The target was a protein-tyrosine-phosphatase from Ruminococcus.

Target sequence: MIIDFHSHFLPCIDDGSKSAEMSLEMLKKMKGQNVDTVVATPHFYADENRIDDFLSNRENAYNSIKNEINNIGINVKLGAEVTYFQGISKADEIKKLTTEDTSILLLEFPFDKWDNSIIEEVDYLINKRKFTVLLAHLDRYISISENKKYIKKLVKMPLVVQINAGSILDSKRKKKTYSLIKKCDKIVLGSDCHNLTSRKPNLLDCRNLLSDDLGEKVISNIDIFSEEFLFNGGK

Starting binder: MEERIFELHERLDGFDERIRLRRNLNGEPYLFFEFPGSELKIYLIDDNKLKIIIESTSKSSKESYKAVKKIMREAIKFLK

Folding the sequences together gives this model.
């Protein structure tokens, strides 16, 4: 089963899709790329969003296209891309932001120099709150040398790393991304798609390149784990 | 007006995917870009005017300033 764990296709809810028409074209493109299930992960920013409003807006956006989704024949799971904030591990309400029917929390870090508090918050989320932490596009942060020690700590924790397809498809980022993949216990793929142009659905090309460079067994292992991960509640 | 900031976002997003569109607490859309020790906010005031806010700390680097300047230059090219 081919699963896209990171996408911004829901209409008019964040900086992804601008219309129902764009959303449906994005989903048709994913389906044409053999994606069986896509997780909708609209941005959640705690300093700018209320959870009740976010959940209502997400539901309304999904309902506005759900009949057409059924006609396309792609499965949708509703989630969120939750931007890290200090104190996130103690915020009771983030339990509502996991991917539907799972304990999976897709967590996005700031593109900044980190400190040890990131490790402490993630540890608390995993061990005290019992979230299944999915780290969004960890590949994005390998360019910040000051974060290298924290990335090393994170990949040793019992969590899953989501790799952006674009970082594999970009010849300048591919080698460092492969190095990161080798350090991770469990990975999943995501397009992080936002539109039909600059940030389009791209899993097919990514998977072909991964297969060419690292072998088909790597892709089949990702697919087996991805299915177990999503449909076994994030366990 | 909102259509124009969406167009600016799409143009800059093709340049650097880390640029995102957010809305402040008043619902005003802005473009957000973050580098170590620095952040950039761009508001489109009208067809000919941007409001650009840069916040930096002592952690900022020459590389951070270079990245911010590149984004600002591309945003200015968007104006009429």
């Amino acid at each position: 089963m081919i699963i896209d764990f990171h996408s911004h296709f829901l209409p008019c809810i964040d900086d992804g899709s601008k219309s129902a028409e764009m959303s449906l074209e994005m989903l048709k493109k994913m389906k044409g790329q053999n994606v069986d299930t896509v997780v909708a992960t609209p941005h959640f920013y705690a300093d700018e969003n209320r959870i009740d409003d976010f959940l209502s807006n997400r539901e309304n956006a999904y309902n506005s296209i759900k009949n057409e989704i059924n006609n396309i024949g792609i499965n949708v799971k509703l989630g969120a891309e939750v931007t890290y904030f200090q104190g996130i591990s103690k915020a009771d309400e983030i339990k509502k932001l996991t991917t539907e029917d799972t304990s999976i929390l897709l967590l996005e870090f700031p593109f900044d120099k980190w400190d040890n508090s990131i490790i402490e918050e993630v540890d608390y989320l995993i061990n005290k709150r019992k979230f299944t932490v999915l780290l969004a596009h960890l590949d994005r942060y390998i360019s910040i040398s000051e974060n290298k020690k924290y990335i090393k700590k994170l990949v040793k924790m019992p969590l899953v790393v989501q790799i952006n397809a674009g970082s594999i498809l970009d010849s300048k980022r591919k080698k460092k991304t492969y190095s990161l993949i080798k350090k991770c216990d469990k990975i999943v793929l995501g397009s992080d798609c936002h539109n039909l142009t600059s940030r389009k659905p791209n899993l097919l090309d990514c998977r072909n390149l991964l297969s060419d460079d690292l072998g088909e067994k790597v892709i089949s292992n990702i697919d087996i784990f991805s299915e177990e991960f999503l449909f076994n509640g994030g366990k | 007006m909102e259509e124009r900031i969406f167009e600016l976002h799409e143009r800059l997003d093709g340049f650097d995917e880390r640029i995102r569109l957010r809305r402040n607490l008043n619902g005003e859309p802005y473009l957000f870009f973050e580098f170590p020790g620095s952040e950039l906010k761009i508001y489109l005031i009208d067809d000919n005017k941007l409001k650009i806010i840069i916040e930096s700390t002592s952690k900022s680097s020459k590389e951070s300033y270079k990245a911010v300047k590149k984004i600002m230059r591309e945003a200015i090219k968007f104006l009429k």

All structures and binding changes here were predicted by computer, and none was measured in the lab.

## D13Y and R22I

In silico, the D13Y/R22I variant's affinity declined relative to the starting design, our first baseline. In the binder's first helix, tyrosine replaced D13's salt bridge to target R199 with a hydrogen bond. On the first strand, isoleucine still touched target Y45 but gave up R22's salt bridges to D47 and E48. Binder E17 also lost its hold on target R140 and R199. Lost charge pairing was a plausible cause, and neither substitution was kept.

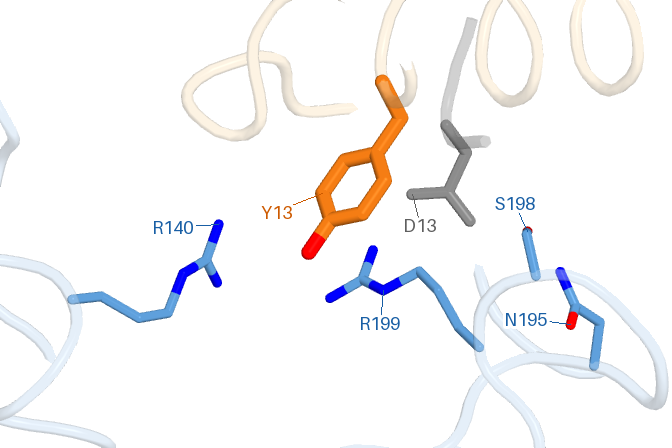
D13Y is shown with the old side chain in gray, the new one in orange, and target R140, N195, S198 and R199 in blue. Each close-up shows one of several predicted models, with close polar atoms joined by dashes; the discussion ignores those that don't recur across predictions.

## D13Q and F35Q

The D13Q/F35Q variant was a keeper, predicted to bind the target better. Glutamine 13 also traded the salt bridge to target R199 for a hydrogen bond, so that bridge appeared dispensable. On the second strand, Q35 rested against target F111, as phenylalanine had, while binder E10 gained a hydrogen bond to target N195. Neither substitution could take sole credit, and both entered the baseline.

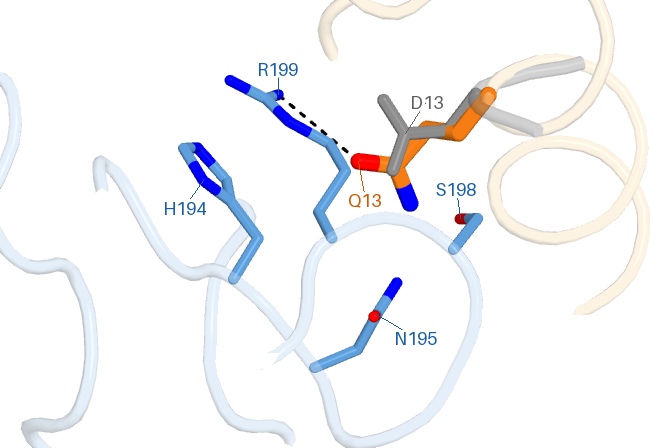
D13Q is shown with target H194, N195, S198 and R199.

## Q13D and E34Q

The modelled interaction of the Q13D/E34Q variant kept the strength of the baseline. Aspartate recovered its salt bridge to target R199 and hydrogen bond to S198. On the second strand, Q34 preserved E34's hydrogen bond to the target's F111 backbone and removed a negative charge near D112, but lost contact with P110. Charge at 34 therefore seemed optional. The baseline stayed.

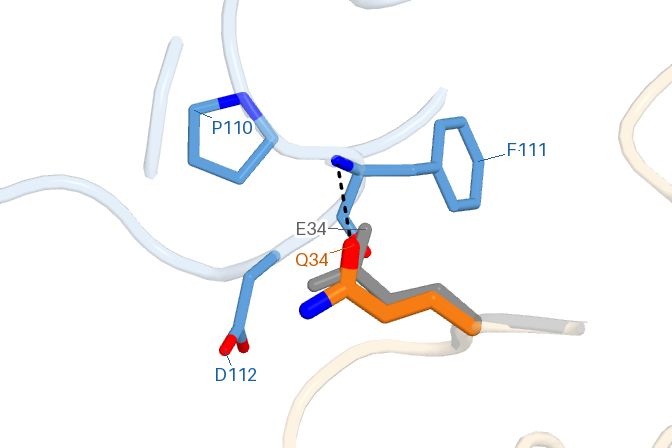
E34Q is shown with target P110, F111 and D112.

## H9K and E34Y

If H9K and E34Y were made, binding would probably be severely compromised. H9, in the first helix, had leaned on target D15, and E34 had fitted against P110 and F111. The variant could not be placed reliably, so its new contacts were unknown. Tyrosine may have been too bulky there, though lysine could also have contributed. Both were discarded.

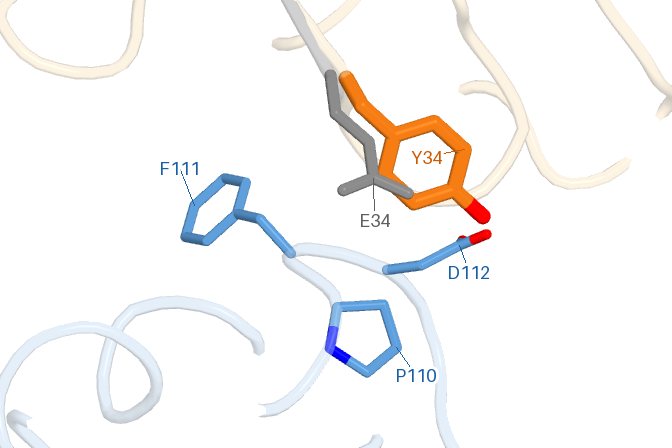
E34Y is shown with target P110, F111 and D112, with the variant laid onto the earlier design's pose.

## R20L and E34Y

With R20L and E34Y, the predicted association seemed to deteriorate sharply, leaving no trustworthy pose. R20, on the first strand, had hydrogen-bonded to target Y45 and paired with E108, which leucine's side chain could not do. E34Y's recurrence made it a suspect, however, so leucine's own cost remained unknown. We kept the baseline.

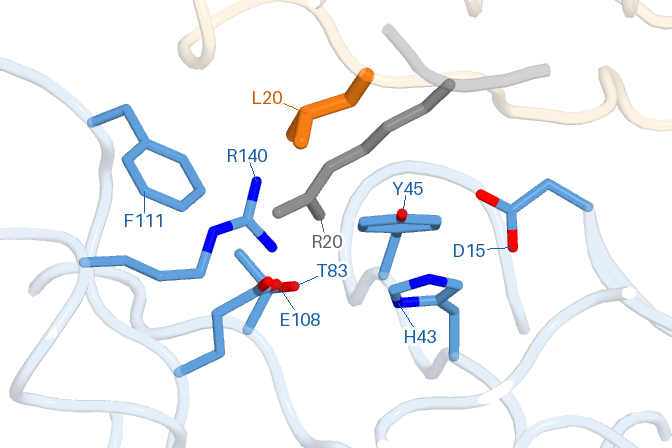
R20L is shown with target residues including H43, Y45, E108 and R140.

## R23E and P36S

In silico, the R23E/P36S variant's affinity fell far below the baseline, and it was rejected. R23, on the first strand, had only grazed target E48, whereas loop residue P36 had nestled among F111, D112, K113 and I144. No convincing complex emerged. Losing proline's rigid ring was a likely explanation, although glutamate might also have repelled E48.

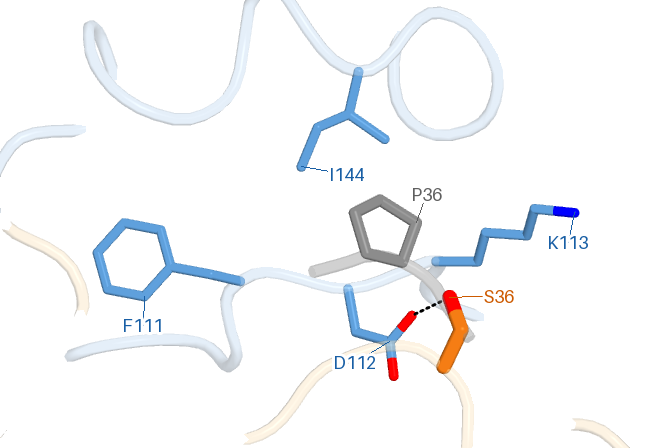
P36S is shown with target F111, D112, K113 and I144.

## E10D and L25F

The E10D/L25F variant brought no predicted gain or loss and was not adopted. In the first helix, the shorter aspartate lost E10's hydrogen bonds to target N195 and T197. In a binder loop, phenylalanine extended L25's contact with target E48 to D47. Either both changes mattered little, or they cancelled.

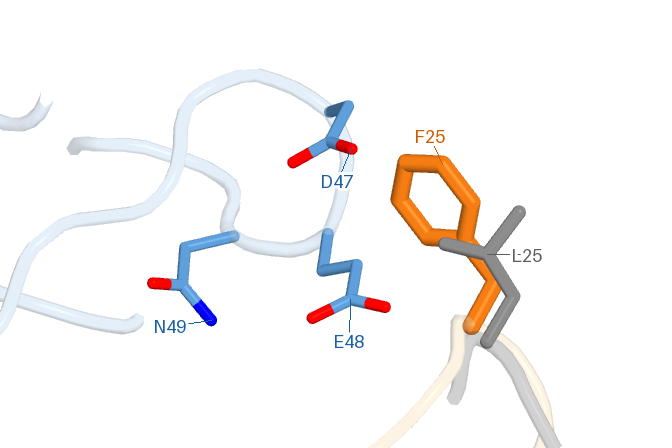
L25F is shown with target D47, E48 and N49.

## G14K and R20Y

The computed interaction of the G14K/R20Y variant matched the baseline's strength. Position 14, in the first helix, made no lasting contact before or after. Tyrosine 20 gave up arginine's bonds to target Y45 and its salt bridge to E108, but lay against H43 and hydrogen-bonded to E108 and R140. Those bonds, and relief from repulsion by R140, may have compensated. The baseline stood.

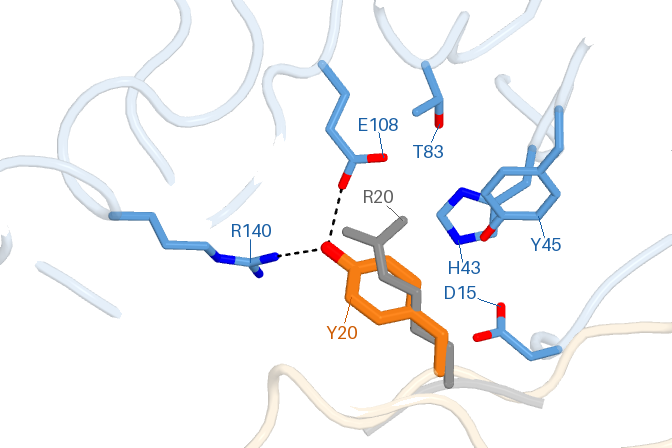
R20Y is shown with target residues including H43, Y45, E108 and R140.

## F6M and E17D

If F6M and E17D were made, binding would probably suffer, so neither was retained. Methionine preserved the first helix's contact with target K18. In the following loop, aspartate still touched target R199, but salt-bridged to R140 where glutamate had reached R173. Reaching R173 may have mattered, although methionine could also have fitted less well.

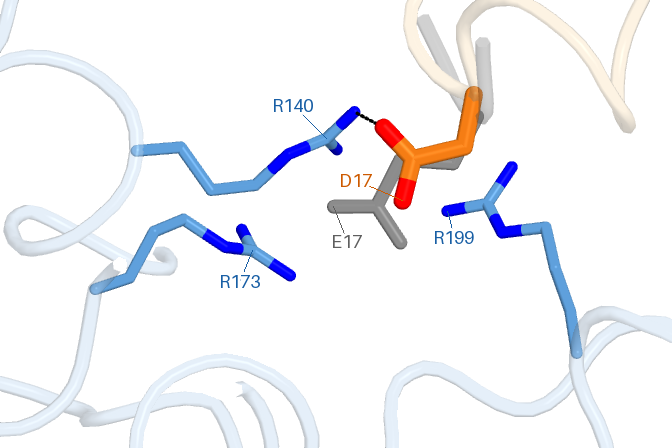
E17D is shown with target R140, R173 and R199.

## R18F and R22F

With R18F and R22F, the modelled association deteriorated greatly, and the variant was set aside without a dependable pose. Binder R18, in a loop, had lain against target F111 and R140, while R22 had paired with D47 and E48. Rigid, uncharged rings probably substituted poorly for these flexible, charged side chains, though their effects could not be separated.

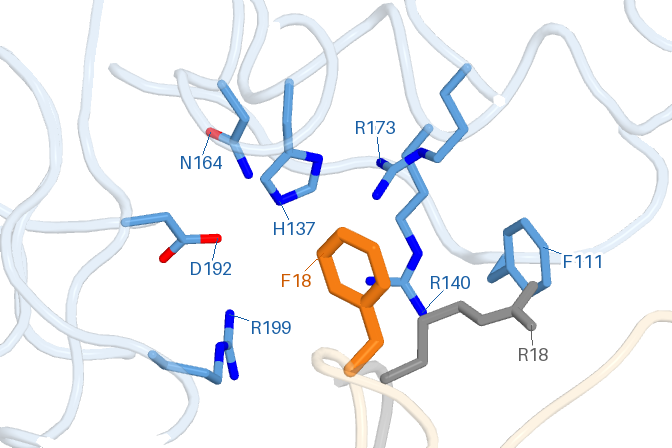
R18F is shown with target residues including F111, R140, R173 and R199.

## R23M and P36K

In silico, the R23M/P36K variant's affinity dropped steeply, and it too was discarded. Its position on the target was unresolved. Methionine introduced no charge to repel target E48, so the shared loss of P36 became the simpler explanation for both variants at these positions. Proline probably shaped the loop that met target F111 through K113.

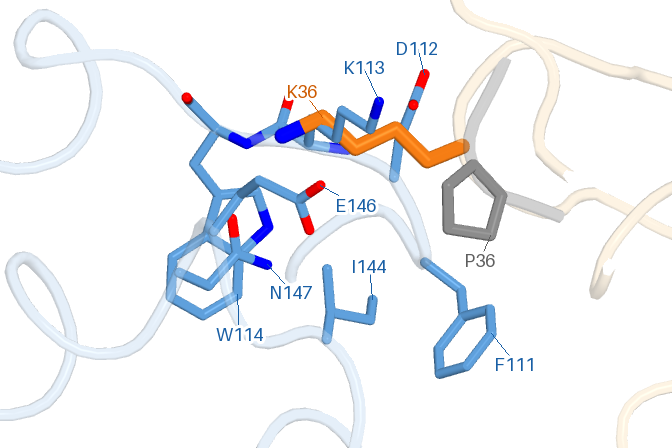
P36K is shown with target residues including F111, D112, K113 and I144, with the variant laid onto the earlier design's pose.

## E34S and K59L

The E34S/K59L variant was one to drop, predicted to bind worse. Serine only brushed target F111, apparently too short to make E34's hydrogen bond to its backbone. In a later binder loop, L59 lost K59's backbone hydrogen bond to target K113. Both losses affected the same target loop, and either could have been responsible.

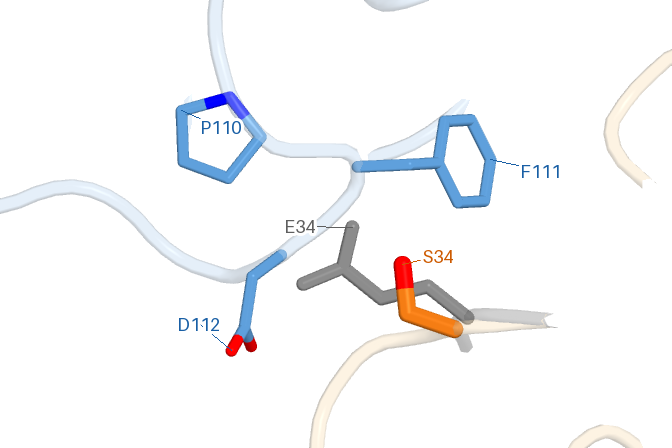
E34S is shown with target P110, F111 and D112.

## F6L and L25A

The predicted interaction of the F6L/L25A variant lost strength against the baseline, which remained in place. Leucine 6 still met target K18, but alanine 25 scarcely reached E48. Both side chains had shrunk, suggesting that reduced packing was the cost.

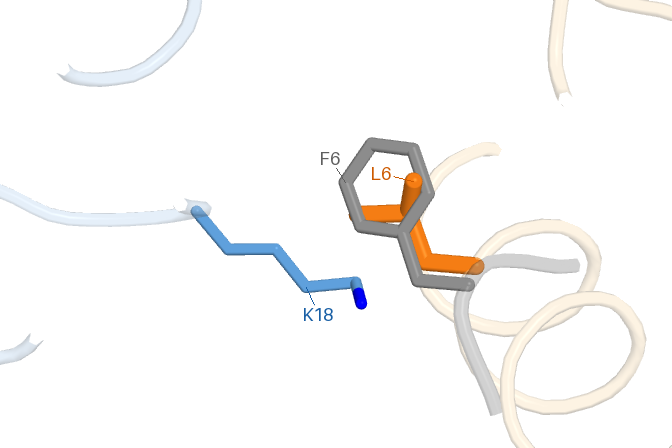
F6L is shown with target K18.

## E17Y and E39I

If E17Y and E39I were made, binding would probably be improved. Tyrosine replaced the salt bridge to target R173 with a hydrogen bond and preserved the contacts with R199. Position 39, on the third strand, had no stable target contact either way. Meanwhile, binder loop residues T57 and S58 gained hydrogen bonds to target D112 and K113. These may have explained the gain, though which substitution brought them about was unclear. Both joined the baseline.

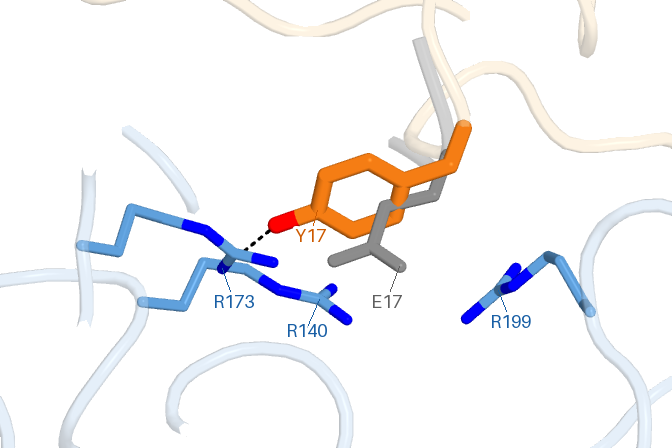
E17Y is shown with target R140, R173 and R199.

## E34H and T57V

With E34H and T57V, the computed association weakened drastically. Histidine bonded to target D112 but abandoned P110 and F111. Valine lacked threonine's hydroxyl and lost the hydrogen bond to D112, while binder P36, S58 and K59 lost their contacts with target K113. The grip on this loop appeared to unravel, and neither substitution was kept.

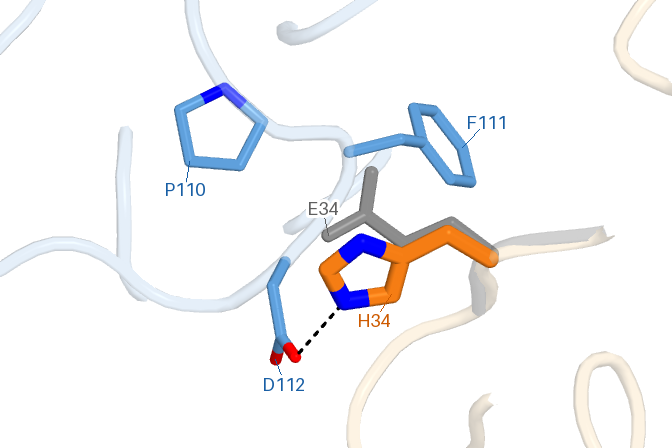
E34H is shown with target P110, F111 and D112.

## L25A and Q35N

In silico, the L25A/Q35N variant's affinity declined from the baseline. Alanine lost touch with target E48, and the shorter asparagine hardly reached F111. Binder T57 and S58 lost their hydrogen bonds, and new ones from E10 and Q13 apparently did not compensate. L25A had now accompanied two declines, though never alone. The baseline held.

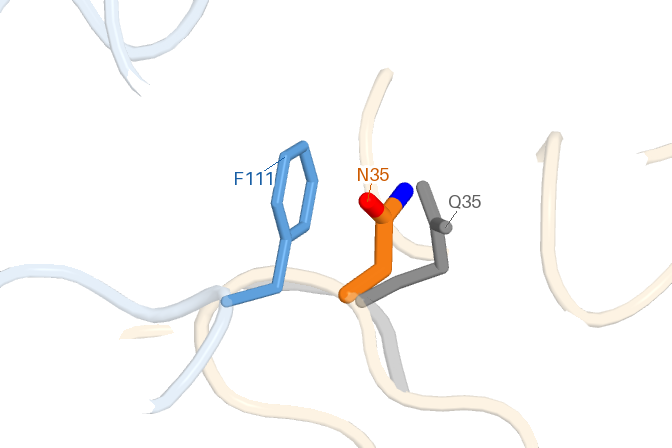
Q35N is shown with target F111.

## Y17F and L21N

The Y17F/L21N variant was another to drop, with far worse predicted binding. Without the hydroxyl, F17 touched target R173 but could not hydrogen-bond to it. On the first strand, N21 lost L21's backbone hydrogen bond to target D15, perhaps through a shift of the strand. The bonds from binder T57 and S58 vanished too, so the damage extended beyond the substituted positions.

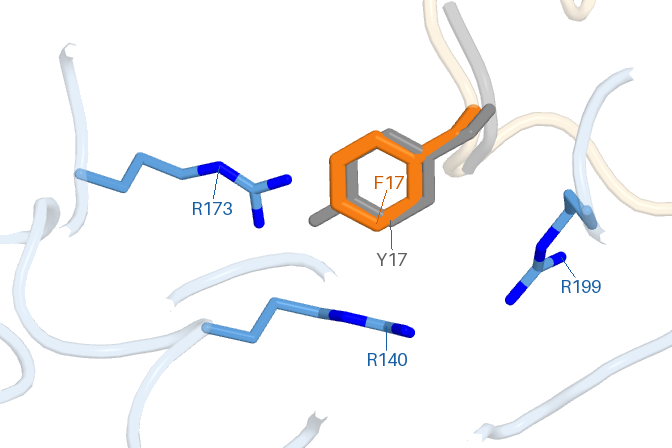
Y17F is shown with target R140, R173 and R199.

## What the predictions favored

The best design carried D13Q, E17Y, F35Q and E39I, and was predicted to bind better than the start, with a confidently modelled interface.

Final binder: MEERIFELHERLQGFDYRIRLRRNLNGEPYLFFEQPGSILKIYLIDDNKLKIIIESTSKSSKESYKAVKKIMREAIKFLK

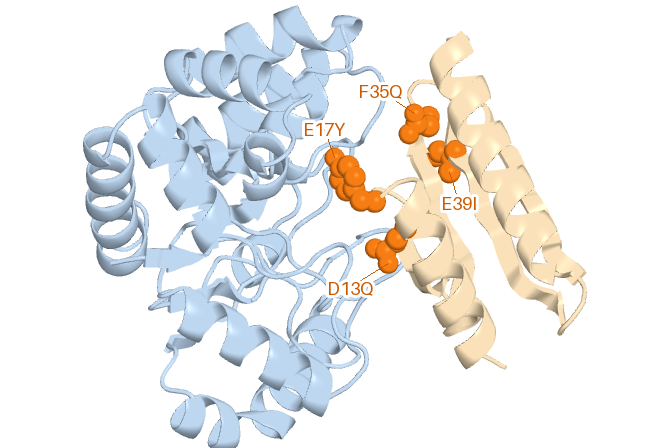
The final complex is shown with the target in pale blue, the binder in pale orange, and side chains that differ from the start as orange spheres.

Because substitutions came in pairs, these preferences remained inferences. Against the target loop from P110 to K113, the predictions favored proline at binder position 36, glutamate or glutamine at 34, and glutamine's reach at 35, supported by hydrogen bonds from T57, S58 and K59. Toward target R173, they favored a long, hydrogen-bonding side chain at 17, with tyrosine in the best design. Position 20 accepted arginine or tyrosine, both able to bond to target E108.

The favored designs also kept binder R18 against target F111, H9 and L21 at target D15, and R22 paired with target D47 and E48. Nearby, leucine or phenylalanine at 25 and the untested Y30 met E48. The predictions argued against replacing P36, putting a ring or serine at 34, shrinking 25, removing R22's charge, or stripping the hydroxyl from 17 or 57.